# Recognition of a bacterial thioredoxin by an antibody Fv

The target was thioredoxin from Jeotgalibacillus, one of a family of small proteins that reduce disulfide bonds. The site spanned two helices, a strand and neighboring loops, where hydrophobic side chains lay among charged and polar ones.

Target sequence: MVQITANQFYDQMKLMDQPVVLKFSADWCSGCRQIAPVAEAVSEEYSDSVKFYEVNVDQEPELAEQFGVMSLPTFIAFKDGEETGREVAPSASEDTLKAFIKNFTK

Starting Fv: VH: EVQLVQSGPELKKPGASVKVSCKASGYTFTKHFMNWVRQAPGQGLEWMGWISVSRDKPTYADDFKGRFVFSLDTSVSTAYLQISSLKAEDTAVYYCERGMILENWGQGTLVTVSS VL: DIQVTQSPSSLSASVGDRVTITCITSTDGDAGGNWYQQKPGKVPKLLISGASNLRPGVPSRFSGSGSGTDFTLTISSLQPEDVATYYCLQAHNGLSTFGQGTKVEIK

In silico complex, binder last:
Amino acid sequence: MVQITANQFYDQMKLMDQPVVLKFSADWCSGCRQIAPVAEAVSEEYSDSVKFYEVNVDQEPELAEQFGVMSLPTFIAFKDGEETGREVAPSASEDTLKAFIKNFTK
Amino acid sequence: EVQLVQSGPELKKPGASVKVSCKASGYTFTKHFMNWVRQAPGQGLEWMGWISVSRDKPTYADDFKGRFVFSLDTSVSTAYLQISSLKAEDTAVYYCERGMILENWGQGTLVTVSS
Amino acid sequence: DIQVTQSPSSLSASVGDRVTITCITSTDGDAGGNWYQQKPGKVPKLLISGASNLRPGVPSRFSGSGSGTDFTLTISSLQPEDVATYYCLQAHNGLSTFGQGTKVEIK
């Protein structure tokens, strides 16, 4: 999953060409490490229709502040420049992440 | 529906200041950015910069660092552009526009600087 | 800042003509290929996003293409209501830059 800076994210949102999912994480976050393989598998399955990016909150604290991210991992979906939904600290389940994608990127 | 309603036209003398307002409705004001765009008479569009509403943090394009200040009053869902030490070349229509996307435009505010 | 240059700066064509406007940037941006239409006396309107994505409600005679530093807006059959100035937009490092505009008129 590609890591992204705040400025790169803002420029990508100006394209308005595909839905975007941001995964907010940190190196110290054990829940983030547990869900990482599941998130990678799901992101590859939907890569043709959804852009997936990872935000390291220690490297991009301003982006976490911008979207009010209080817990990790957090997944936020965007379409046409607007947040459509989020999952806060979801279970490490493909079914949970696939449901999130289906609900908030179409 | 998203609406951006800007303040009315301004006639100013060189050296004065002006403050243009942009009142937003139809969306969550604090979840978006507000952009400012200038268009001098007969000229093209110039992106001046934007302000993160949730962080109250402006970013200016290089040509607009200095006399141009973006600000907010979130209690009334309003963004402001202030221009100090007005010059004749500041004569233009100033647009606000919502969000990370450049799709929802205010009606524009004509500022005329003339002695 | 990135430089964005449109060609031509103006053109005059007949109804039904194919019109092509190009947009060249000085370096690869983070994002580009948005096209705006501004009719006389009106606010700008987004026509094309992400180089080729036609926005809802925009006539299908408008199309966009390109990537990297080169972007093109095409009007397959010019109509009287297409009289406007057209702008491309490029984004780089969280900053946006419009091209200088292309004025399209009917002969």

Binding effects and structures alike were predicted by computation, and none was measured. Residues are numbered sequentially along each chain, not by an antibody convention. Each trial was made on, and compared with, the best design so far, called the parent.

## Trial 1: light-chain N93H

Light-chain N93, in CDR-L3, hydrogen-bonded through its backbone to target N7 and D11. Histidine here was predicted to impair binding, and the parent was kept. No reliable pose emerged. Since histidine has the same backbone groups, the side chain may have mattered through its fit or its effect on loop shape.

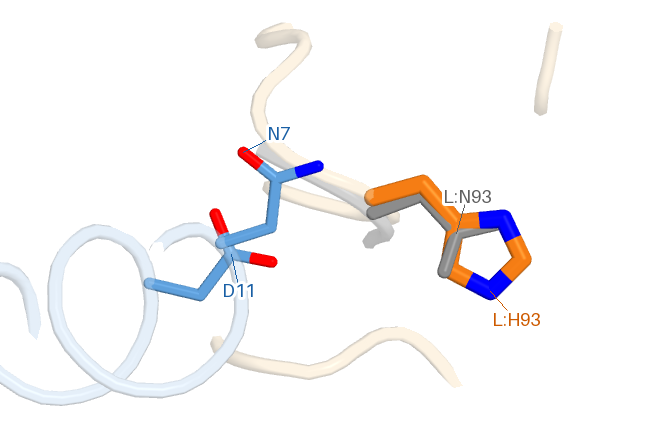
Light-chain N93H, with the old side chain in gray, the new one in orange, and target N7 and D11 in blue. Only one of the repeated predictions is pictured each time, with dashes for its possible hydrogen bonds; the text follows the consensus of the predictions, so the two can differ.

## Trial 2: light-chain G94Y

Tyrosine replaced the next residue, light-chain G94, whose backbone bonded to target D11. The calculation strongly disfavored the substitution and could not place the Fv with confidence. Glycine takes little room and permits unusual backbone angles, so a large ring may have crowded or reshaped the loop.

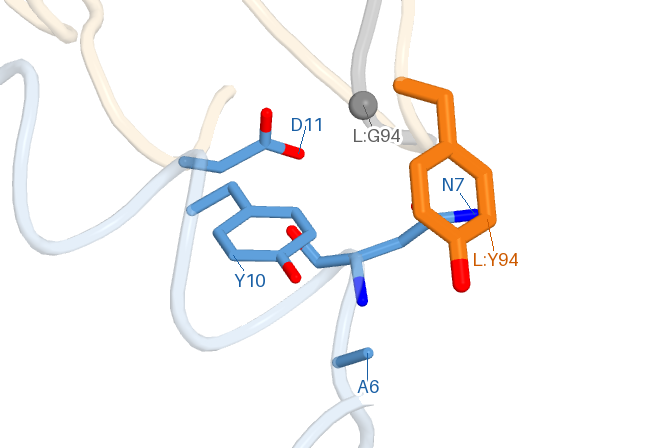
Light-chain G94Y laid onto the parent's pose, with target A6, N7, Y10 and D11.

## Trial 3: light-chain R55K

In CDR-L2, light-chain R55 lay against target M16 and formed a salt bridge with target D80. Lysine was predicted to impair binding greatly, and the pose became uncertain. Positive charge alone was apparently insufficient: arginine reaches farther and can donate several hydrogen bonds from one flat group.

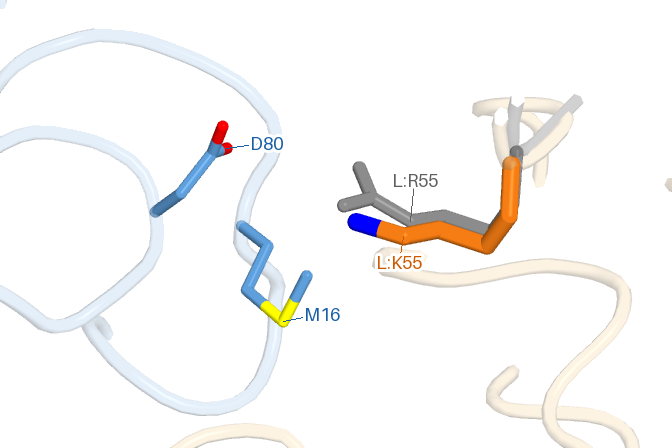
Light-chain R55K laid onto the parent's pose, with target M16 and D80.

## Trial 4: light-chain A91T

Light-chain A91, which rested against target D11 from CDR-L3, became threonine. This was strongly disfavored by the calculation. No dependable complex was obtained, but a branched side chain may have been too large so close to the target helix.

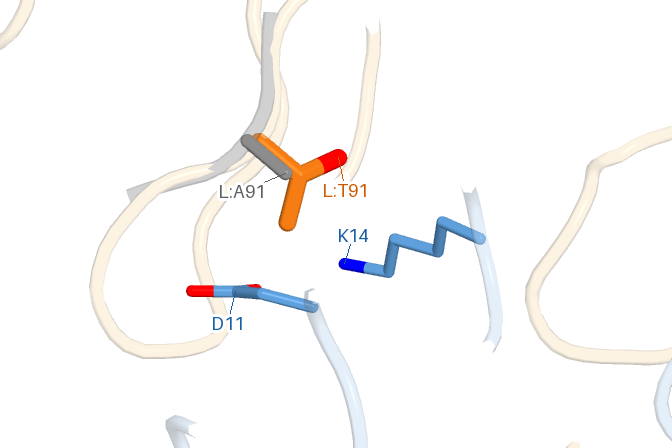
Light-chain A91T laid onto the parent's pose, with target D11 and K14.

## Trial 5: light-chain G32T

Light-chain G32, in CDR-L1, only grazed target L15. Threonine there was predicted to impair binding severely, and left the orientation of the Fv unresolved. So slight a contact did not explain the loss, although the loop may have needed glycine's small size or flexibility.

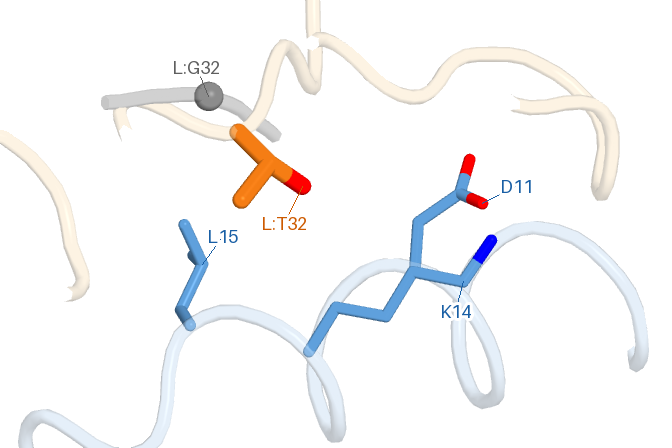
Light-chain G32T with target D11, K14 and L15.

## Trial 6: heavy-chain I101S, light-chain N93S and S96L

Serine replaced both heavy-chain I101, which touched target M16 and D80 from CDR-H3, and light-chain N93, whose backbone bonded to target N7 and D11. Light-chain S96, a CDR-L3 hydrogen-bond partner of target K14, became leucine. The calculation strongly disfavored the set. With three changes and no trustworthy pose, the cause could not be assigned.

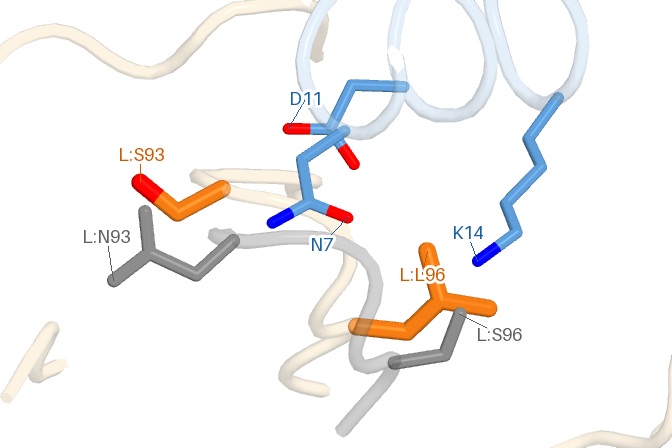
Light-chain N93S and S96L with target N7, D11 and K14.

## Trial 7: light-chain S96L

Light-chain S96L was then made alone, removing the hydroxyl that bonded to target K14. Predicted binding was essentially unchanged, and the starting design remained the parent. Leucine packed against the same lysine, perhaps compensating for the lost bond. The loss in trial 6 therefore probably came from the other substitutions or from the combination.

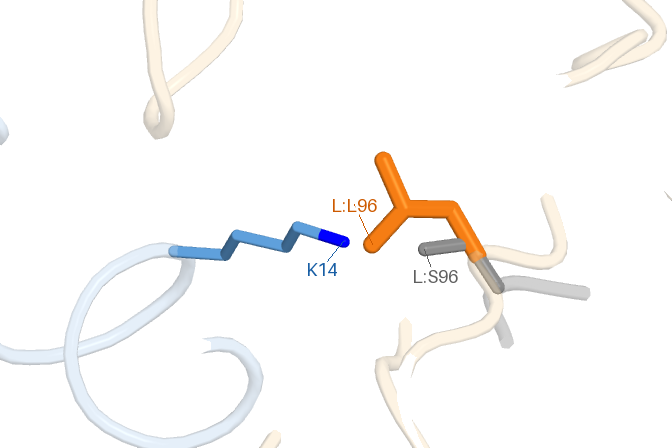
Light-chain S96L with target K14.

## Trial 8: heavy-chain K57L and E103D, light-chain A31S

Heavy-chain K57 (CDR-H2) and E103 (CDR-H3), in marginal contact with target E62 and M16 respectively, became leucine and aspartate. Light-chain A31 (CDR-L1), lying against target D11 and L15, became serine. Together these were predicted to impair binding greatly, and no pose was well defined. A hydroxyl beside the target leucine may have been costly, but its effect was not isolated.

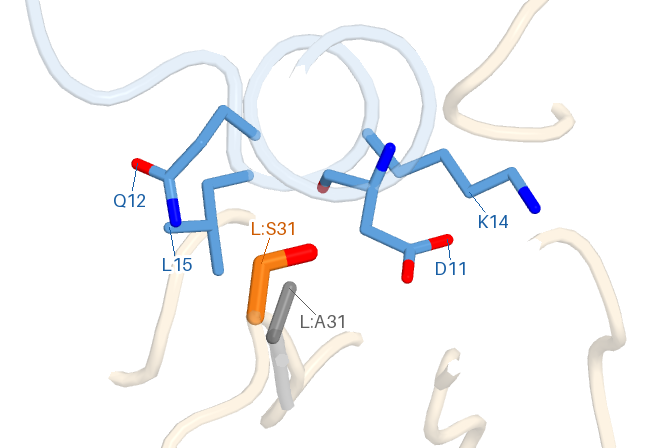
Light-chain A31S laid onto the parent's pose, with target D11, Q12, K14 and L15.

## Trial 9: heavy-chain M100F

Heavy-chain M100 reached from CDR-H3 to a hydrophobic patch formed by target F9, Y10 and M13. Phenylalanine was strongly favored by the calculation, and this variant became the parent. The ring kept contact with target Y10 and M13, gave up F9 and added K14 and G81. Its broad, rigid face probably covered the patch better than flexible methionine, with less freedom to lose on binding.

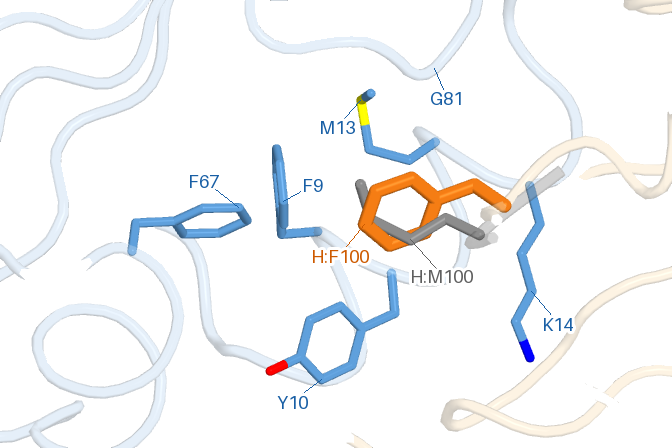
Heavy-chain M100F with target F9, Y10, M13, K14, F67 and G81.

## Trial 10: heavy-chain W50A

Heavy-chain W50, in CDR-H2, lay across target Y10 and K14. Cutting it back to alanine was predicted to impair binding greatly. Alanine made no lasting contact, and its surroundings rearranged. Heavy-chain F100 exchanged target K14 for F67, heavy-chain L102 met target K14, and light-chain G94 lost a backbone bond to that lysine. The indole probably both supplied surface and held the lysine in place.

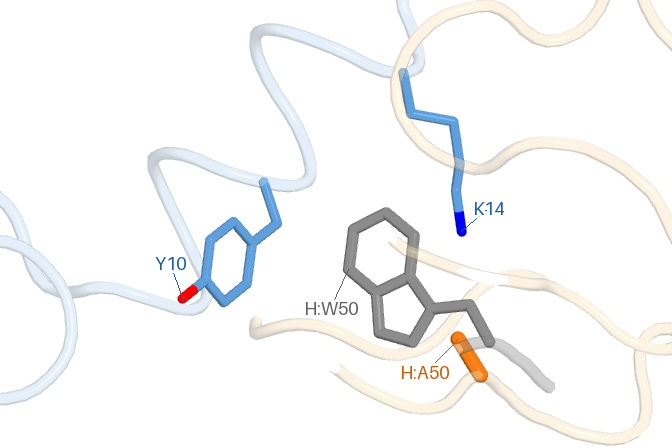
Heavy-chain W50A with target Y10 and K14.

## Trial 11: heavy-chain S54T

Heavy-chain S54, also in CDR-H2, hydrogen-bonded to the backbone and side chain of target Q66. Threonine was predicted to improve binding and was carried forward. It kept the side-chain bond and packed against the glutamine, although the backbone bond was lost, as was a bond from heavy-chain H32 to target E82. The added methyl group probably offered useful packing while the hydroxyl stayed available.

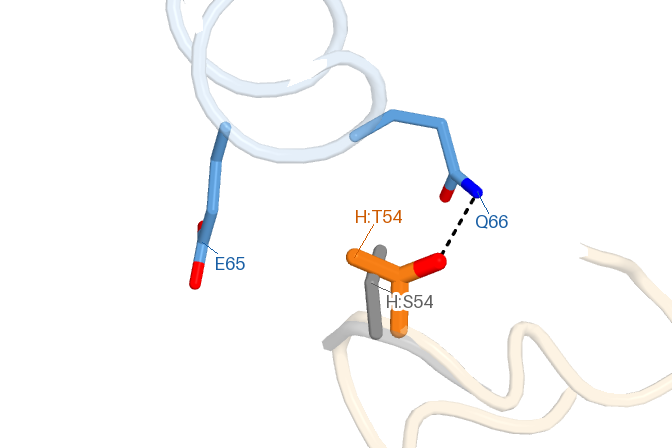
Heavy-chain S54T with target E65 and Q66.

## Trial 12: heavy-chain R98Q and E103K, light-chain S49L

In CDR-H3, glutamine replaced heavy-chain R98, which formed a salt bridge with target E82, and lysine replaced heavy-chain E103, which had no persistent contact. Light-chain S49, a framework residue that by now only brushed target L15 and M16, became leucine. The calculation favored the combination, and all three entered the parent.

Leucine packed against target L15 and M16, while neither new heavy-chain residue engaged the target steadily. The salt bridge disappeared, and target L15 lost its packing with light-chain N34 and its backbone bond to light-chain G50. Hydrophobic contact may have outweighed these losses, but no single substitution could be credited.

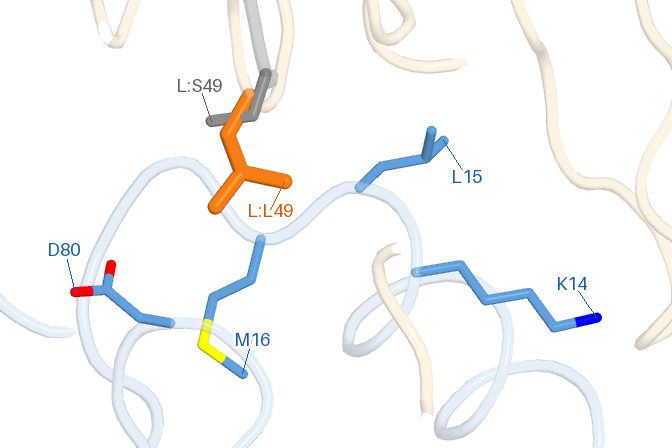
Light-chain S49L with target K14, L15, M16 and D80.

## Trial 13: heavy-chain W50I, light-chain L49K and G50M

Isoleucine replaced heavy-chain W50 against target Y10 and K14, and lysine replaced light-chain L49 against target L15 and M16. Light-chain G50, lightly touching target L15 and D17 from CDR-L2, became methionine. The variant was strongly disfavored by the calculation and had no reliable pose. Lost aromatic surface, a charge on a hydrophobic patch and crowding were all plausible causes.

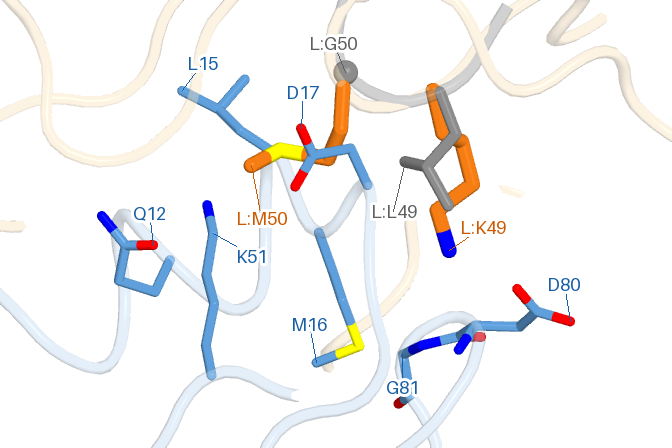
Light-chain L49K and G50M laid onto the parent's pose, with target Q12, L15, M16, D17, K51, D80 and G81.

## Trial 14: light-chain S96Q

Light-chain S96, still hydrogen-bonded to target K14, was changed to glutamine. This was predicted to impair binding severely, and the complex could not be modelled with confidence. Because leucine had been tolerated, bulk alone was an unlikely reason. The longer side chain may have placed its amide where it could not find partners.

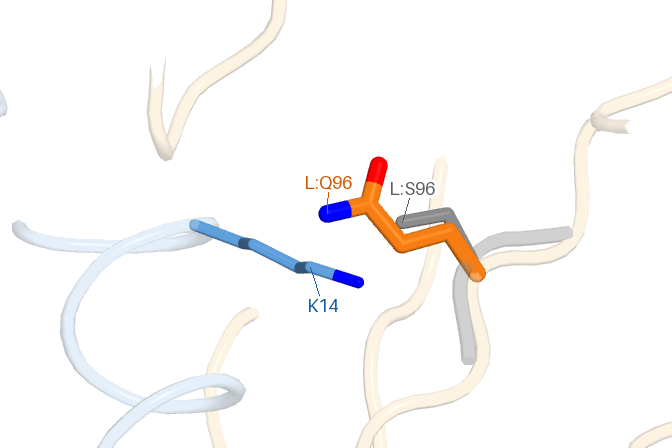
Light-chain S96Q laid onto the parent's pose, with target K14.

## Trial 15: light-chain N53Y

Light-chain N53, in CDR-L2, made glancing contacts with target M16, D17 and D80. The calculation disfavored tyrosine here. The ring lay on target D17, heavy-chain I101 reached target K14, and heavy-chain K103 gained a salt bridge with target D80. However, light-chain D30 approached the like-charged target D11, and hydrogen bonds were lost from heavy-chain R55 to target Y10 and from the light-chain H92 backbone to target D11. These costs may have exceeded the gains.

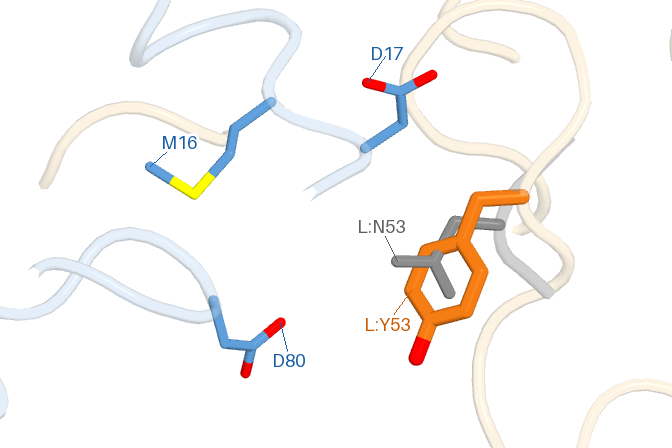
Light-chain N53Y with target M16, D17 and D80.

## Trial 16: heavy-chain F100Q and I101L, light-chain L95T

Heavy-chain F100, covering target Y10, M13 and K14, became glutamine, and heavy-chain I101, against target D80, became leucine. Threonine replaced light-chain L95, which skimmed target D11 and K14 from CDR-L3. The set was predicted to impair binding greatly.

Glutamine touched target M13 and G81 and made a backbone bond to K14, but missed Y10. Leucine contacted target K14 and D80, while threonine only brushed D11. Packing grew around target L15 and D17, yet light-chain A91 and G94 lost contacts with target K14. Given trial 9, removal of the ring was a likely contributor.

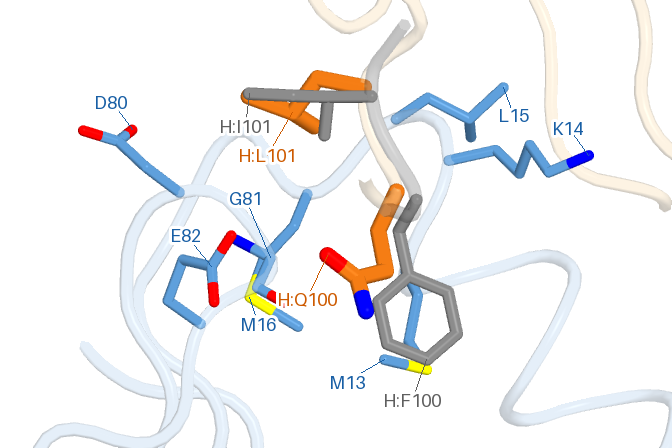
Heavy-chain F100Q and I101L with target M13, K14, L15, M16, D80, G81 and E82.

## Trial 17: light-chain G94Q

The backbone of light-chain G94 now bonded to both target D11 and K14. Glutamine at this position was disfavored by the calculation. It kept both bonds, added one to target N7 and lay against target Y10, with further packing gained elsewhere. Yet the two hydrogen bonds lost in trial 15 were lost again. As with tyrosine, a side chain here may have disturbed the seating of the loop.

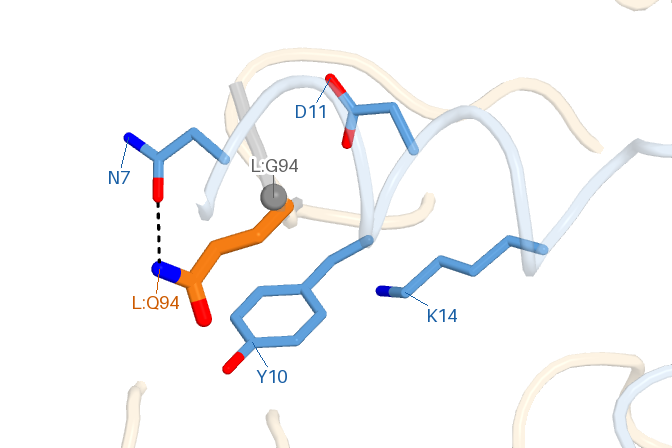
Light-chain G94Q with target N7, Y10, D11 and K14.

## Trial 18: light-chain L49S, A91S and N93S

Serine replaced three light-chain residues: L49, against target L15 and M16; A91, against target D11, K14 and L15; and N93, backbone-bonded to target N7 and D11. The calculation strongly disfavored the variant.

Light-chain S49 scarcely reached target M16, light-chain S91 gained a bond to target D11 but left L15, and light-chain S93 lost the bond to target N7. Heavy-chain R55 also lost its bond to target Y10. Uncovering the hydrophobic residues probably contributed, though the effects were not separated.

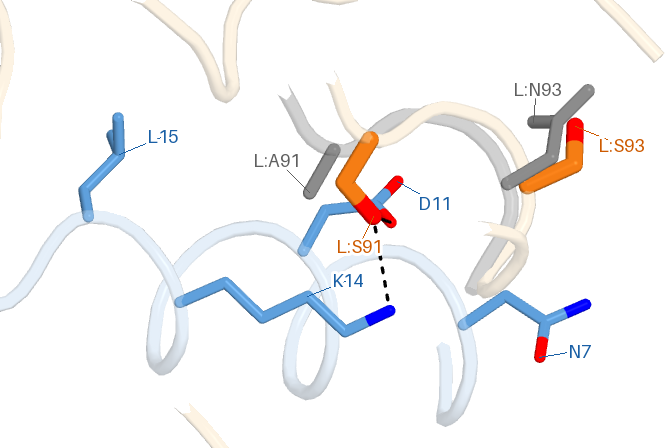
Light-chain A91S and N93S with target N7, D11, K14 and L15.

## The final design

The best design was that of trial 12, carrying heavy-chain S54T, R98Q, M100F and E103K and light-chain S49L. It was strongly favored over the start by the calculation, and its interface was predicted with confidence.

Final Fv: VH: EVQLVQSGPELKKPGASVKVSCKASGYTFTKHFMNWVRQAPGQGLEWMGWISVTRDKPTYADDFKGRFVFSLDTSVSTAYLQISSLKAEDTAVYYCEQGFILKNWGQGTLVTVSS VL: DIQVTQSPSSLSASVGDRVTITCITSTDGDAGGNWYQQKPGKVPKLLILGASNLRPGVPSRFSGSGSGTDFTLTISSLQPEDVATYYCLQAHNGLSTFGQGTKVEIK

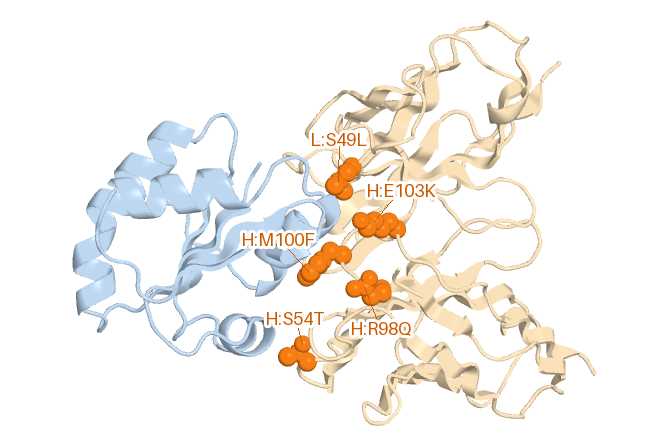
The whole final complex, with the target in pale blue, the Fv in pale orange and the side chains that differ from the start as orange spheres.

## What the predictions favored

The predictions favored aromatic side chains around target Y10, M13 and K14, supplied by heavy-chain W50 and F100. Target Q66 was best served by a small hydroxyl residue with some packing surface, heavy-chain T54, alongside heavy-chain F33 and S52. Leucine at light-chain 49 suited target L15 and M16, although it was tested only in combinations. Light-chain R55 paired with target D80 and heavy-chain R55 with target E62, whereas the salt bridge to target E82 could be given up within a favorable set.

CDR-L3 held target N7, D11 and K14 largely through its backbone, and the calculation preferred to keep light-chain A91, N93 and G94, with either serine or leucine at 96. The changes to avoid, by these predictions, were removing either central aromatic ring, enlarging light-chain G32, A91 or G94, and placing tyrosine at light-chain 53, lysine at light-chain 55 or glutamine at light-chain 96.